Designing a minibinder for the manganese transport regulator

The target is the manganese transport regulator from Aerococcaceae.

Target sequence: MKKSQSQEDYLKFIHEAGHGQYVSNKEIATGLNVAPPSVSEMITKLAQEGLVAYKPYSGAMLTPQGQKLAIELVRKHEIWEYFLEHKLGYTKTEVHELAELLEHATSTDLANRLAAYIQYPEG

Starting binder sequence: HHPTKKEKKEEAAQAAEAGLIEILQQHIKGKLTLKEFSKKLDEAEPIVEKVGDIAVMLLFGLVKMILAADSGDIKQARKELAKVLAL

Here is the predicted structure of the unmutated complex.
């Protein structure tokens, strides 16, 4: 099952904000600038897919499967920021938004090849 | 087994994708001059357009962006990025 761009944004946010802990629905709604009912609906869907664990009053935490997907998205984002700045000369303020769009269109195989092309430091 | 129309289209898309990946791989390994890289992409373009697969079109745009960047034509590389983002 392919993950939507919206689902991927939730996984990445929970990864970055949670640091391995639960992130409240309120924090998610504020961080992604979405309505609280939308957060509840998406968290239910992600939990049904085995990507988050939900705990009443605590919020959502990534499962190992969800964390793997989020880490891949973070890596794709970082590879694109590096390429956009160093190869295409975009400013640091411009690269974040562009990379956010490109990461969702990028397969892991393509990201690996792009990383090789730019000699991205794996680390 | 005789492939359906849908299966033939999917096979063509997979072949086009594989070809673009091979061109990129040869370039990364230093096996193509920029002129050879450009020529291979010019030859691939009508095939990519005929196949009409969104994933193949995105990959083609990304590889064209790399050619432009390595040719020193950053303005063209940014144009290719804009085309990719519009898909």
């Amino acid at each position: 099952m392919k993950k939507s761009q919206s689902q991927e944004d939730y996984l990445k946010f929970i990864h970055e904000a949670g640091h391995g802990q639960y992130v409240s629905n309120k924090e998610i709604a504020t961080g992604l600038n979405v309505a609280p009912p939308s957060v509840s609906e998406m968290i239910t869907k992600l939990a049904q897919e085995g990507l988050v664990a939900y705990k009443p009053y605590s919020g959502a935490m990534l499962t190992p499967q969800g964390q793997k997907l989020a880490i891949e998205l973070v890596r794709k984002h970082e590879i694109w920021e590096y390429f956009l700045e160093h190869k295409l000369g975009y400013t640091k303020t411009e690269v974040h938004e562009l990379a956010e769009l490109l990461e969702h269109a990028t397969s892991t195989d393509l990201a690996n090849r792009l990383a090789a092309y730019i000699q991205y430091p794996e680390g | 087994h005789h492939p359906t129309k849908k299966e033939k289209k999917e096979e063509a898309a997979q072949a086009a994708e594989a070809g673009l990946i091979e061109i990129l791989q040869q370039h990364i390994k230093g096996k193509l001059t920029l002129k050879e890289f450009s020529k291979k992409l010019d030859e691939a373009e009508p095939i990519v357009e005929k196949v009409g697969d969104i994933a193949v079109m995105l990959l083609f745009g990304l590889v064209k962006m790399i050619l432009a960047a390595d040719s020193g034509d950053i303005k063209q590389a940014r144009k290719e990025l804009a085309k990719v983002l519009a898909l």

Every structure and binding outcome described here is computed, not measured in an experiment.

1. The starting binder is our first template, and its I74, in helix 4, rests against target L88. Is the I74W mutant predicted to be an improvement or a regression? A large regression. No reliable binding pose emerges, perhaps because tryptophan is too bulky to sit beside that leucine.

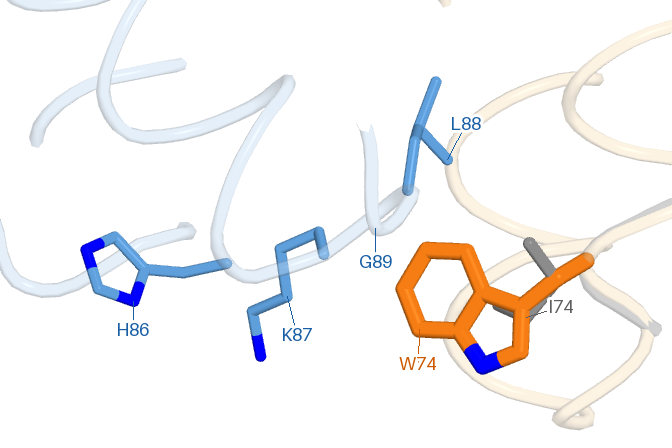
I74W overlaid on the template's pose near target K87, L88 and G89, with the old side chain gray, the new one orange and target residues blue. Dashes in these pictures mark polar contacts in a single prediction; the discussion ignores those that don't recur across predictions.

2. Consider D70S, which replaces a helix 3 aspartate that touches and hydrogen-bonds to target Y117. Does it raise, lower or preserve predicted binding? It lowers it sharply, leaving the binder's placement uncertain. Serine can also form hydrogen bonds, but it is shorter and uncharged, so it may be a poorer partner for the tyrosine.

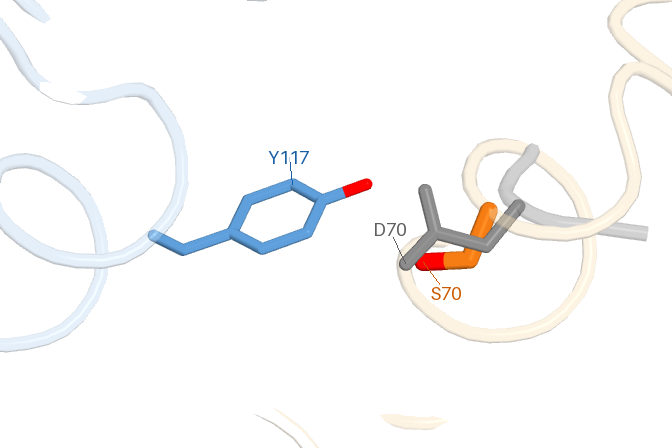
D70S overlaid on the template's pose beside target Y117.

3. Binder M57 has no consistent partner, while D70 bonds to target Y117. Is M57K/D70E expected to make the binder stick better? No, much worse, with no dependable pose. Glutamate keeps the charge but may overshoot the tyrosine, although the new lysine could also be responsible.

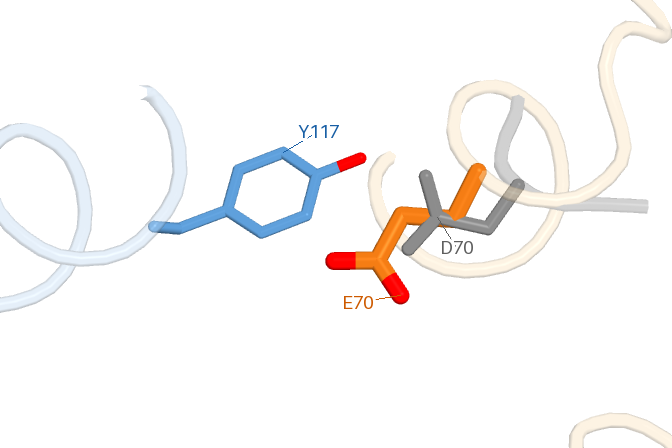
D70E overlaid on the template's pose beside target Y117.

4. Binder A77, in helix 4, only grazes target L88. Does A77Y leave predicted binding intact? No, it impairs it severely, and the complex cannot be modelled with confidence. A light contact need not mean spare room, and the tyrosine ring probably crowds the interface.

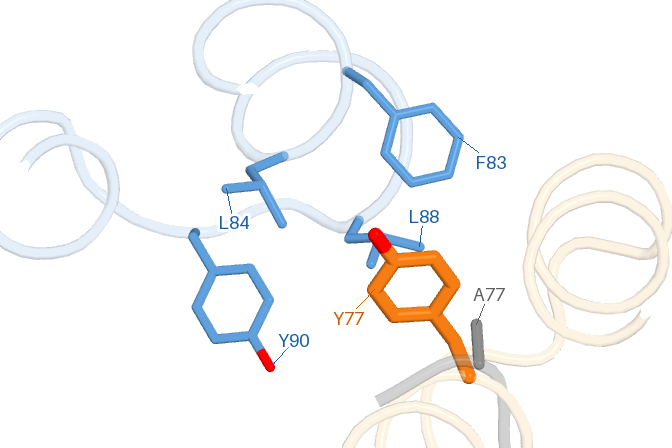
A77Y overlaid on the template's pose among target F83, L84, L88 and Y90.

5. Binder I28 touches target Y117, binder L62 meets target W80 and L110, and binder L81 nestles among target L88, Y90 and L102. How does I28Q/L62I/L81A alter predicted recognition? Recognition worsens greatly, with no clear docking arrangement. Lost hydrophobic packing at binder positions 28 and 81 is a plausible cause, but the three effects cannot be separated.

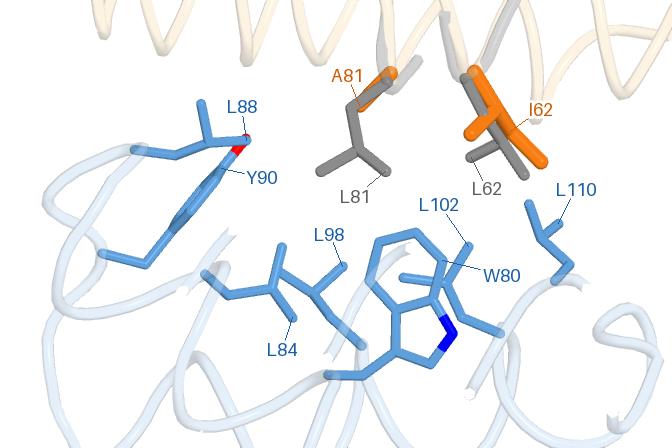
L62I and L81A overlaid on the template's pose near target W80, L88, Y90, L102 and L110.

6. Binder I21 lies against target R113, which binder L24 brushes. Binder R78 hydrogen-bonds to the backbone of target L88 and G89 and leans on Y90. Would I21D/L24Y/R78I count as affinity-maturing? No, predicted affinity falls steeply and the pose becomes unreliable. Isoleucine cannot reproduce arginine's side-chain hydrogen bonds, which may be part of the problem.

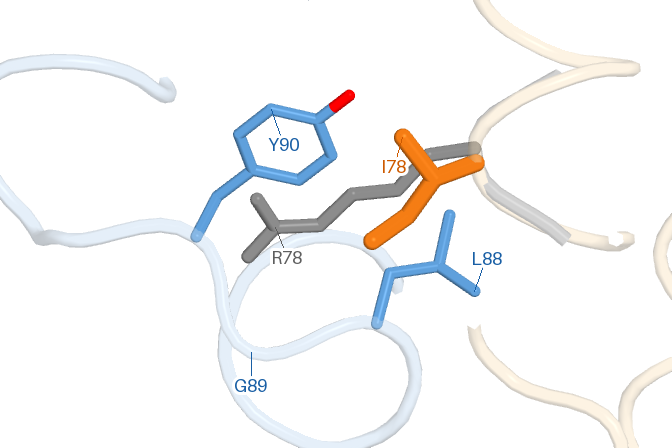
R78I beside target L88, G89 and Y90.

7. Near the end of helix 4, binder L85 contacts target L101 and L102. Is L85F a predicted gain or loss against the template? A heavy loss, without a trustworthy pose. Phenylalanine is still hydrophobic, so the result suggests that size and shape matter against these leucines.

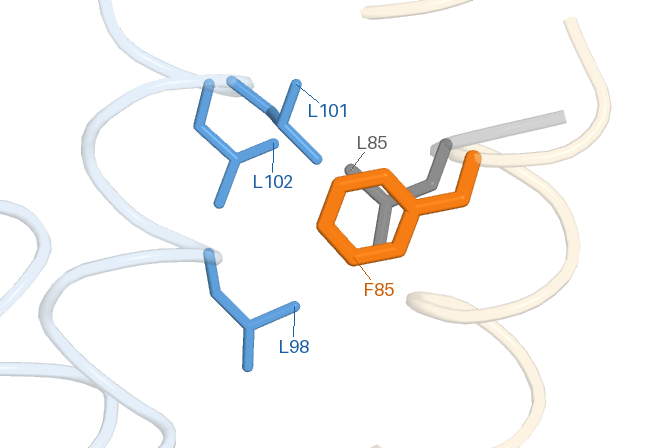
L85F beside target L98, L101 and L102.

8. Consider L62I/I74V/L85Q, at positions that meet target W80 and L110, L88, and L101 and L102, respectively. Does predicted binding rise, fall or hold? It falls a long way, and no convincing complex forms. Polar glutamine may suit the leucine patch poorly and valine may lack reach, though neither is tested alone.

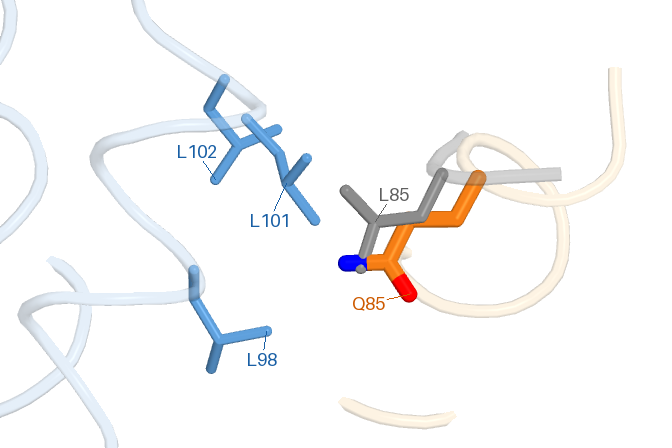
L85Q overlaid on the template's pose near target L98, L101 and L102.

9. Binder I21 meets target R113, while binder I74 and L81 share target L88, with L81 also reaching target Y90 and L102. Should we expect I21P/I74W/L81T to grip better? No, predicted binding is far worse, and the pose is doubtful. I74W is already damaging alone, proline may disturb helix 1, and threonine offers less hydrophobic surface.

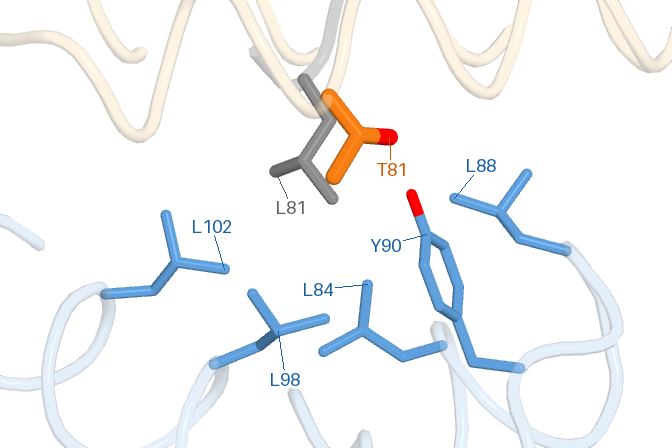
L81T among target L84, L88, Y90 and L102.

10. Binder R78 bonds to the target backbone at L88 and G89 and lies along Y90. Does predicted binding survive R78L? No, it suffers badly, and the binder finds no settled position. Leucine could offer packing but no side-chain hydrogen bonds, so this single substitution suggests that arginine's polar tip matters.

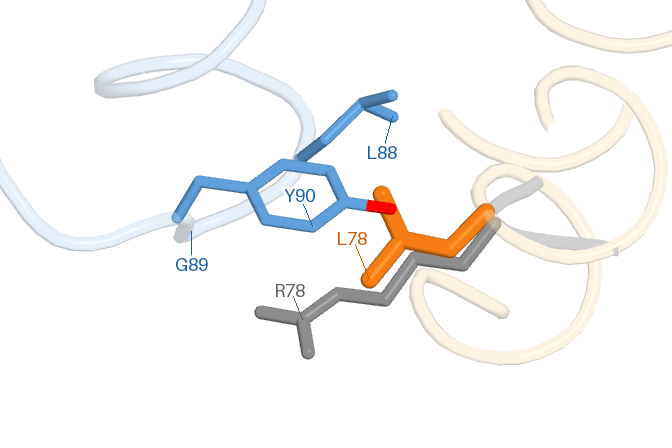
R78L overlaid on the template's pose beside target L88, G89 and Y90.

11. Binder L34 and E43, in helix 2, make no regular target contact, whereas D70 bonds to target Y117. What does L34R/E43K/D70E do to modelled recognition? It becomes much worse, with no credible pose. Both mutants carrying D70E fare poorly, which casts suspicion on the longer acid without isolating it.

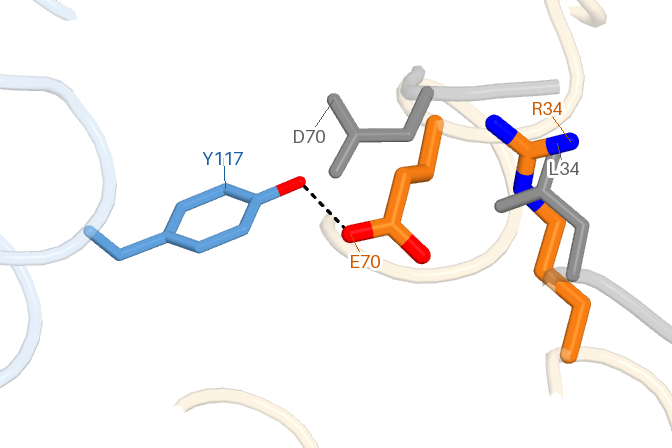
D70E and L34R, shown with target Y117.

12. Along helix 4, binder I74 meets target L88, binder R78 holds target L88, G89 and Y90, and binder L85 covers target L101 and L102. Does I74V/R78E/L85S mature predicted affinity? No, it erodes it drastically, and the placement is unresolved. Glutamate cannot donate hydrogen bonds as arginine does, and the two smaller residues probably give up packing.

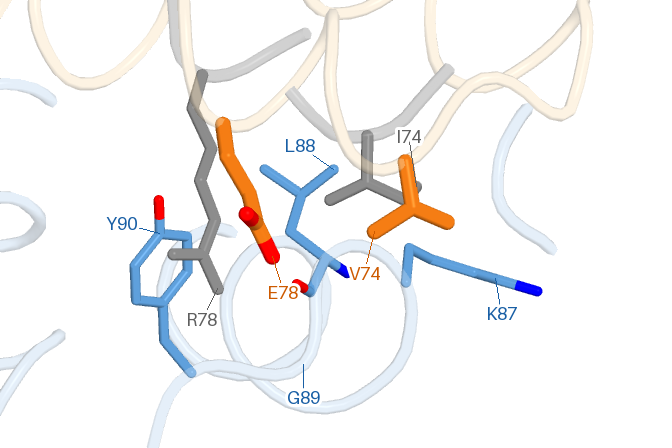
R78E and I74V near target K87, L88, G89 and Y90.

13. In helix 3, binder L62 contacts target W80 and L110, while binder A69 skims target K87 and L88. Is L62I/A69V a predicted improvement or a regression? An improvement, and it becomes the template. I62 keeps only the contact with target W80, V69 settles against target K87, and binder Q25 gains a hydrogen bond to target R113. Valine may fill space that alanine leaves open, though neither substitution can claim the gain alone. L62I also appears in mutants 5 and 8, so a poor combination need not condemn each member.

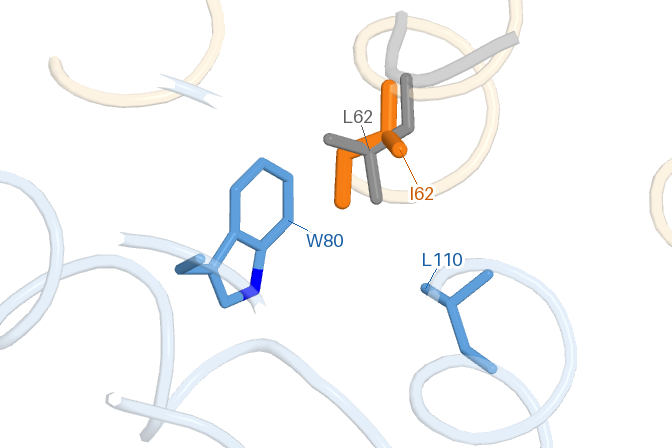
L62I beside target W80 and L110.

14. Consider I21L, in helix 1, where isoleucine presses against target R113. Does it raise, lower or preserve predicted binding? It raises it, and the template now includes it. L21 keeps that contact and adds a backbone hydrogen bond with target R113, against which binder L24 now also rests. Moving the side-chain branch away from the backbone may let the helix seat more comfortably.

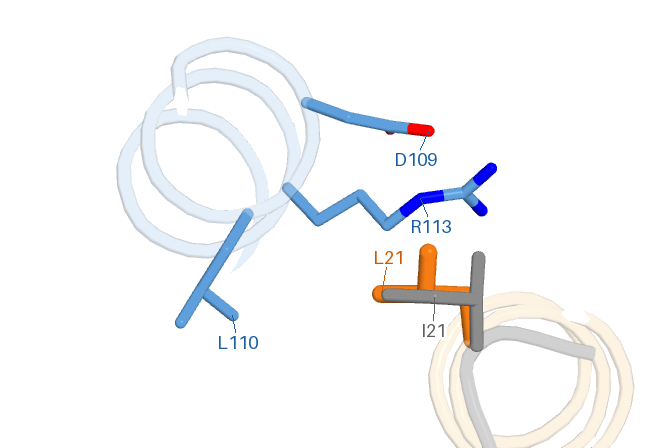
I21L beside target D109, L110 and R113.

15. In this template, binder L21, D70 and A77 engage target R113, Y117 and L88, respectively. Is L21W/D70F/A77W expected to stick more tightly? No, far less tightly, and its pose cannot be trusted. Three large aromatic residues probably overcrowd the interface, and phenylalanine cannot keep the aspartate's hydrogen bond.

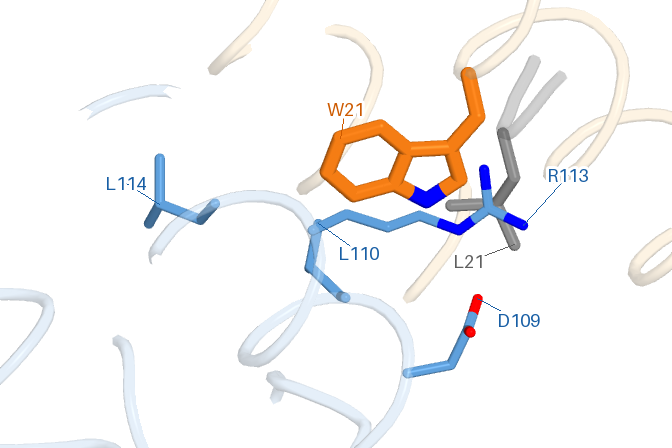
L21W among target D109, L110, R113 and L114.

16. Binder I28 sits against target R113 and Y117, and binder M65 against target F83 and L88. Does I28Y/M65W leave predicted binding intact? No, it weakens it greatly, and no well-defined complex results. Either ring may be too large for a site that accommodates a slimmer side chain.

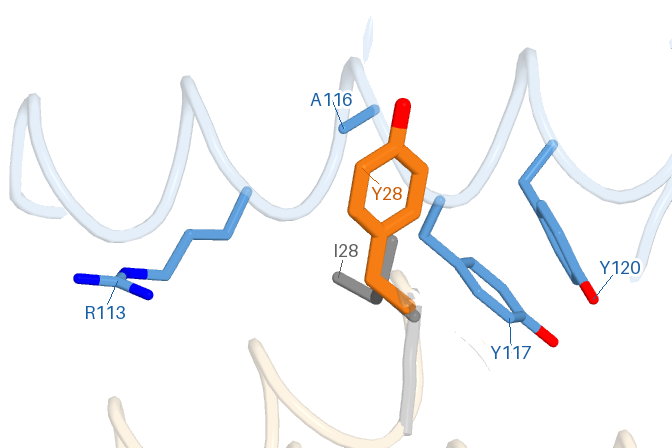
I28Y overlaid on the template's pose near target R113, A116, Y117 and Y120.

17. Binder I28 touches target R113 and Y117, and binder I74 touches target L88. How does I28M/I74L alter predicted recognition? Recognition worsens. M28 keeps target Y117 but trades R113 for A116, while L74 only brushes target K87 and L88. Binder Q25 loses its hydrogen bond to target R113. Binder L58 and L81 gain contacts with target A105 and L84, respectively, but these apparently do not make up for the losses.

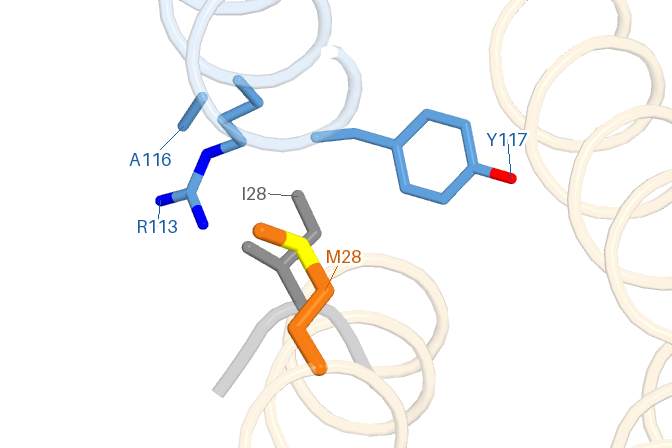
I28M beside target R113, A116 and Y117.

18. Binder E17 and A82 have no stable partners, and binder L58 just reaches target A105. Would E17Y/L58K/A82F count as affinity-maturing? Yes, predicted affinity improves, and this mutant becomes the template. Y17 touches and hydrogen-bonds to target S107, F82 meets target L98, and K58 still only grazes target A105. Binder L24 loses its packing against target R113. The two rings probably help by extending the interface, although their contributions cannot be separated from the lysine's.

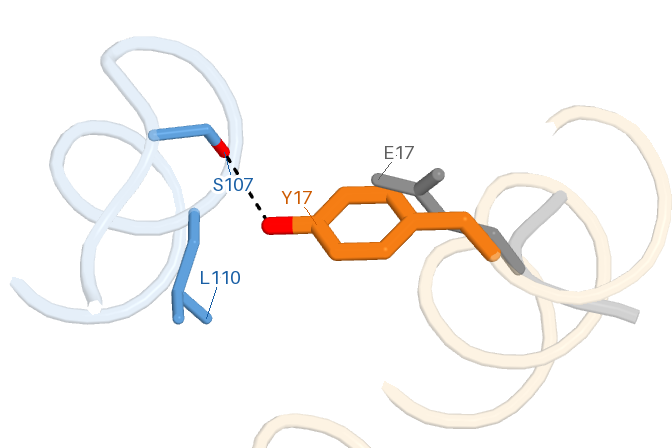
E17Y beside target S107 and L110.

19. Binder I66, in helix 3, lies against target F83 and Y117. Is I66Y a predicted step forward or back? A large step back, so the template stays. Y66 keeps both partners and adds target L114, and binder V69 reaches target F83. However, binder Y17 loses its hold on target S107, and binder L81 leaves target L88. The larger ring seems to gain local contacts by shifting the fit elsewhere.

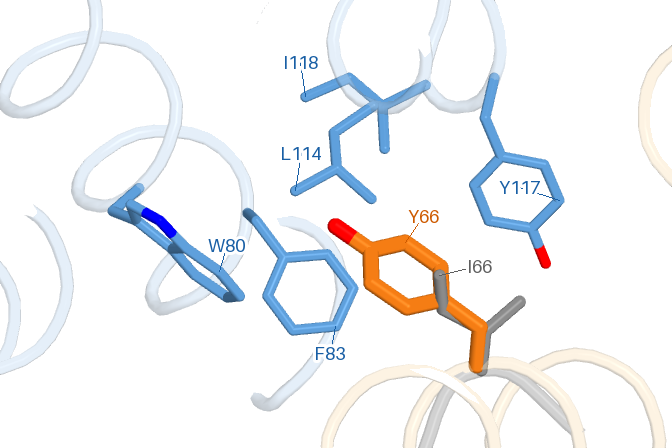
I66Y among target W80, F83, L114 and Y117.

The best design is mutant 18, which carries E17Y/I21L/L58K/L62I/A69V/A82F relative to the start. Its interface is modelled with confidence, and its predicted binding is far better than that of the starting binder.

Final sequence: HHPTKKEKKEEAAQAAYAGLLEILQQHIKGKLTLKEFSKKLDEAEPIVEKVGDIAVMKLFGIVKMILAVDSGDIKQARKELFKVLAL

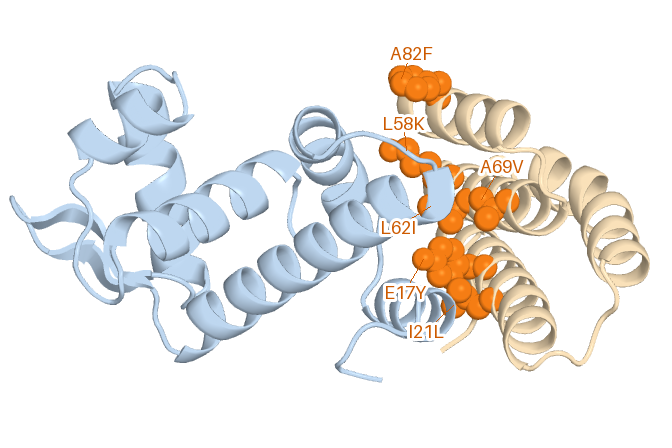
The final complex, with the target pale blue, the binder pale orange and the side chains that differ from the start as orange spheres.

Against this target, the predictions favor a hydrophobic core of moderately sized side chains. Binder I62, M65 and I66 cover target W80, F83 and Y117, while binder I74, L81 and L85 cover target L88, Y90, L101 and L102. They also favor keeping two polar anchors: binder D70 for target Y117, and binder R78 for the target backbone at L88 and G89. Around target R113, binder position 21 does better with leucine than isoleucine, alongside packing from binder I28 and a hydrogen bond from Q25.

Added bulk is favored where the starting binder makes little contact, with Y17 at target S107, V69 at target K87 and F82 at target L98, though each is tested only in combination. The predictions argue against replacing either anchor or placing aromatic rings at binder positions 66, 74, 77 and 85. More tentatively, they also discourage small or polar residues in place of binder L81 and L85.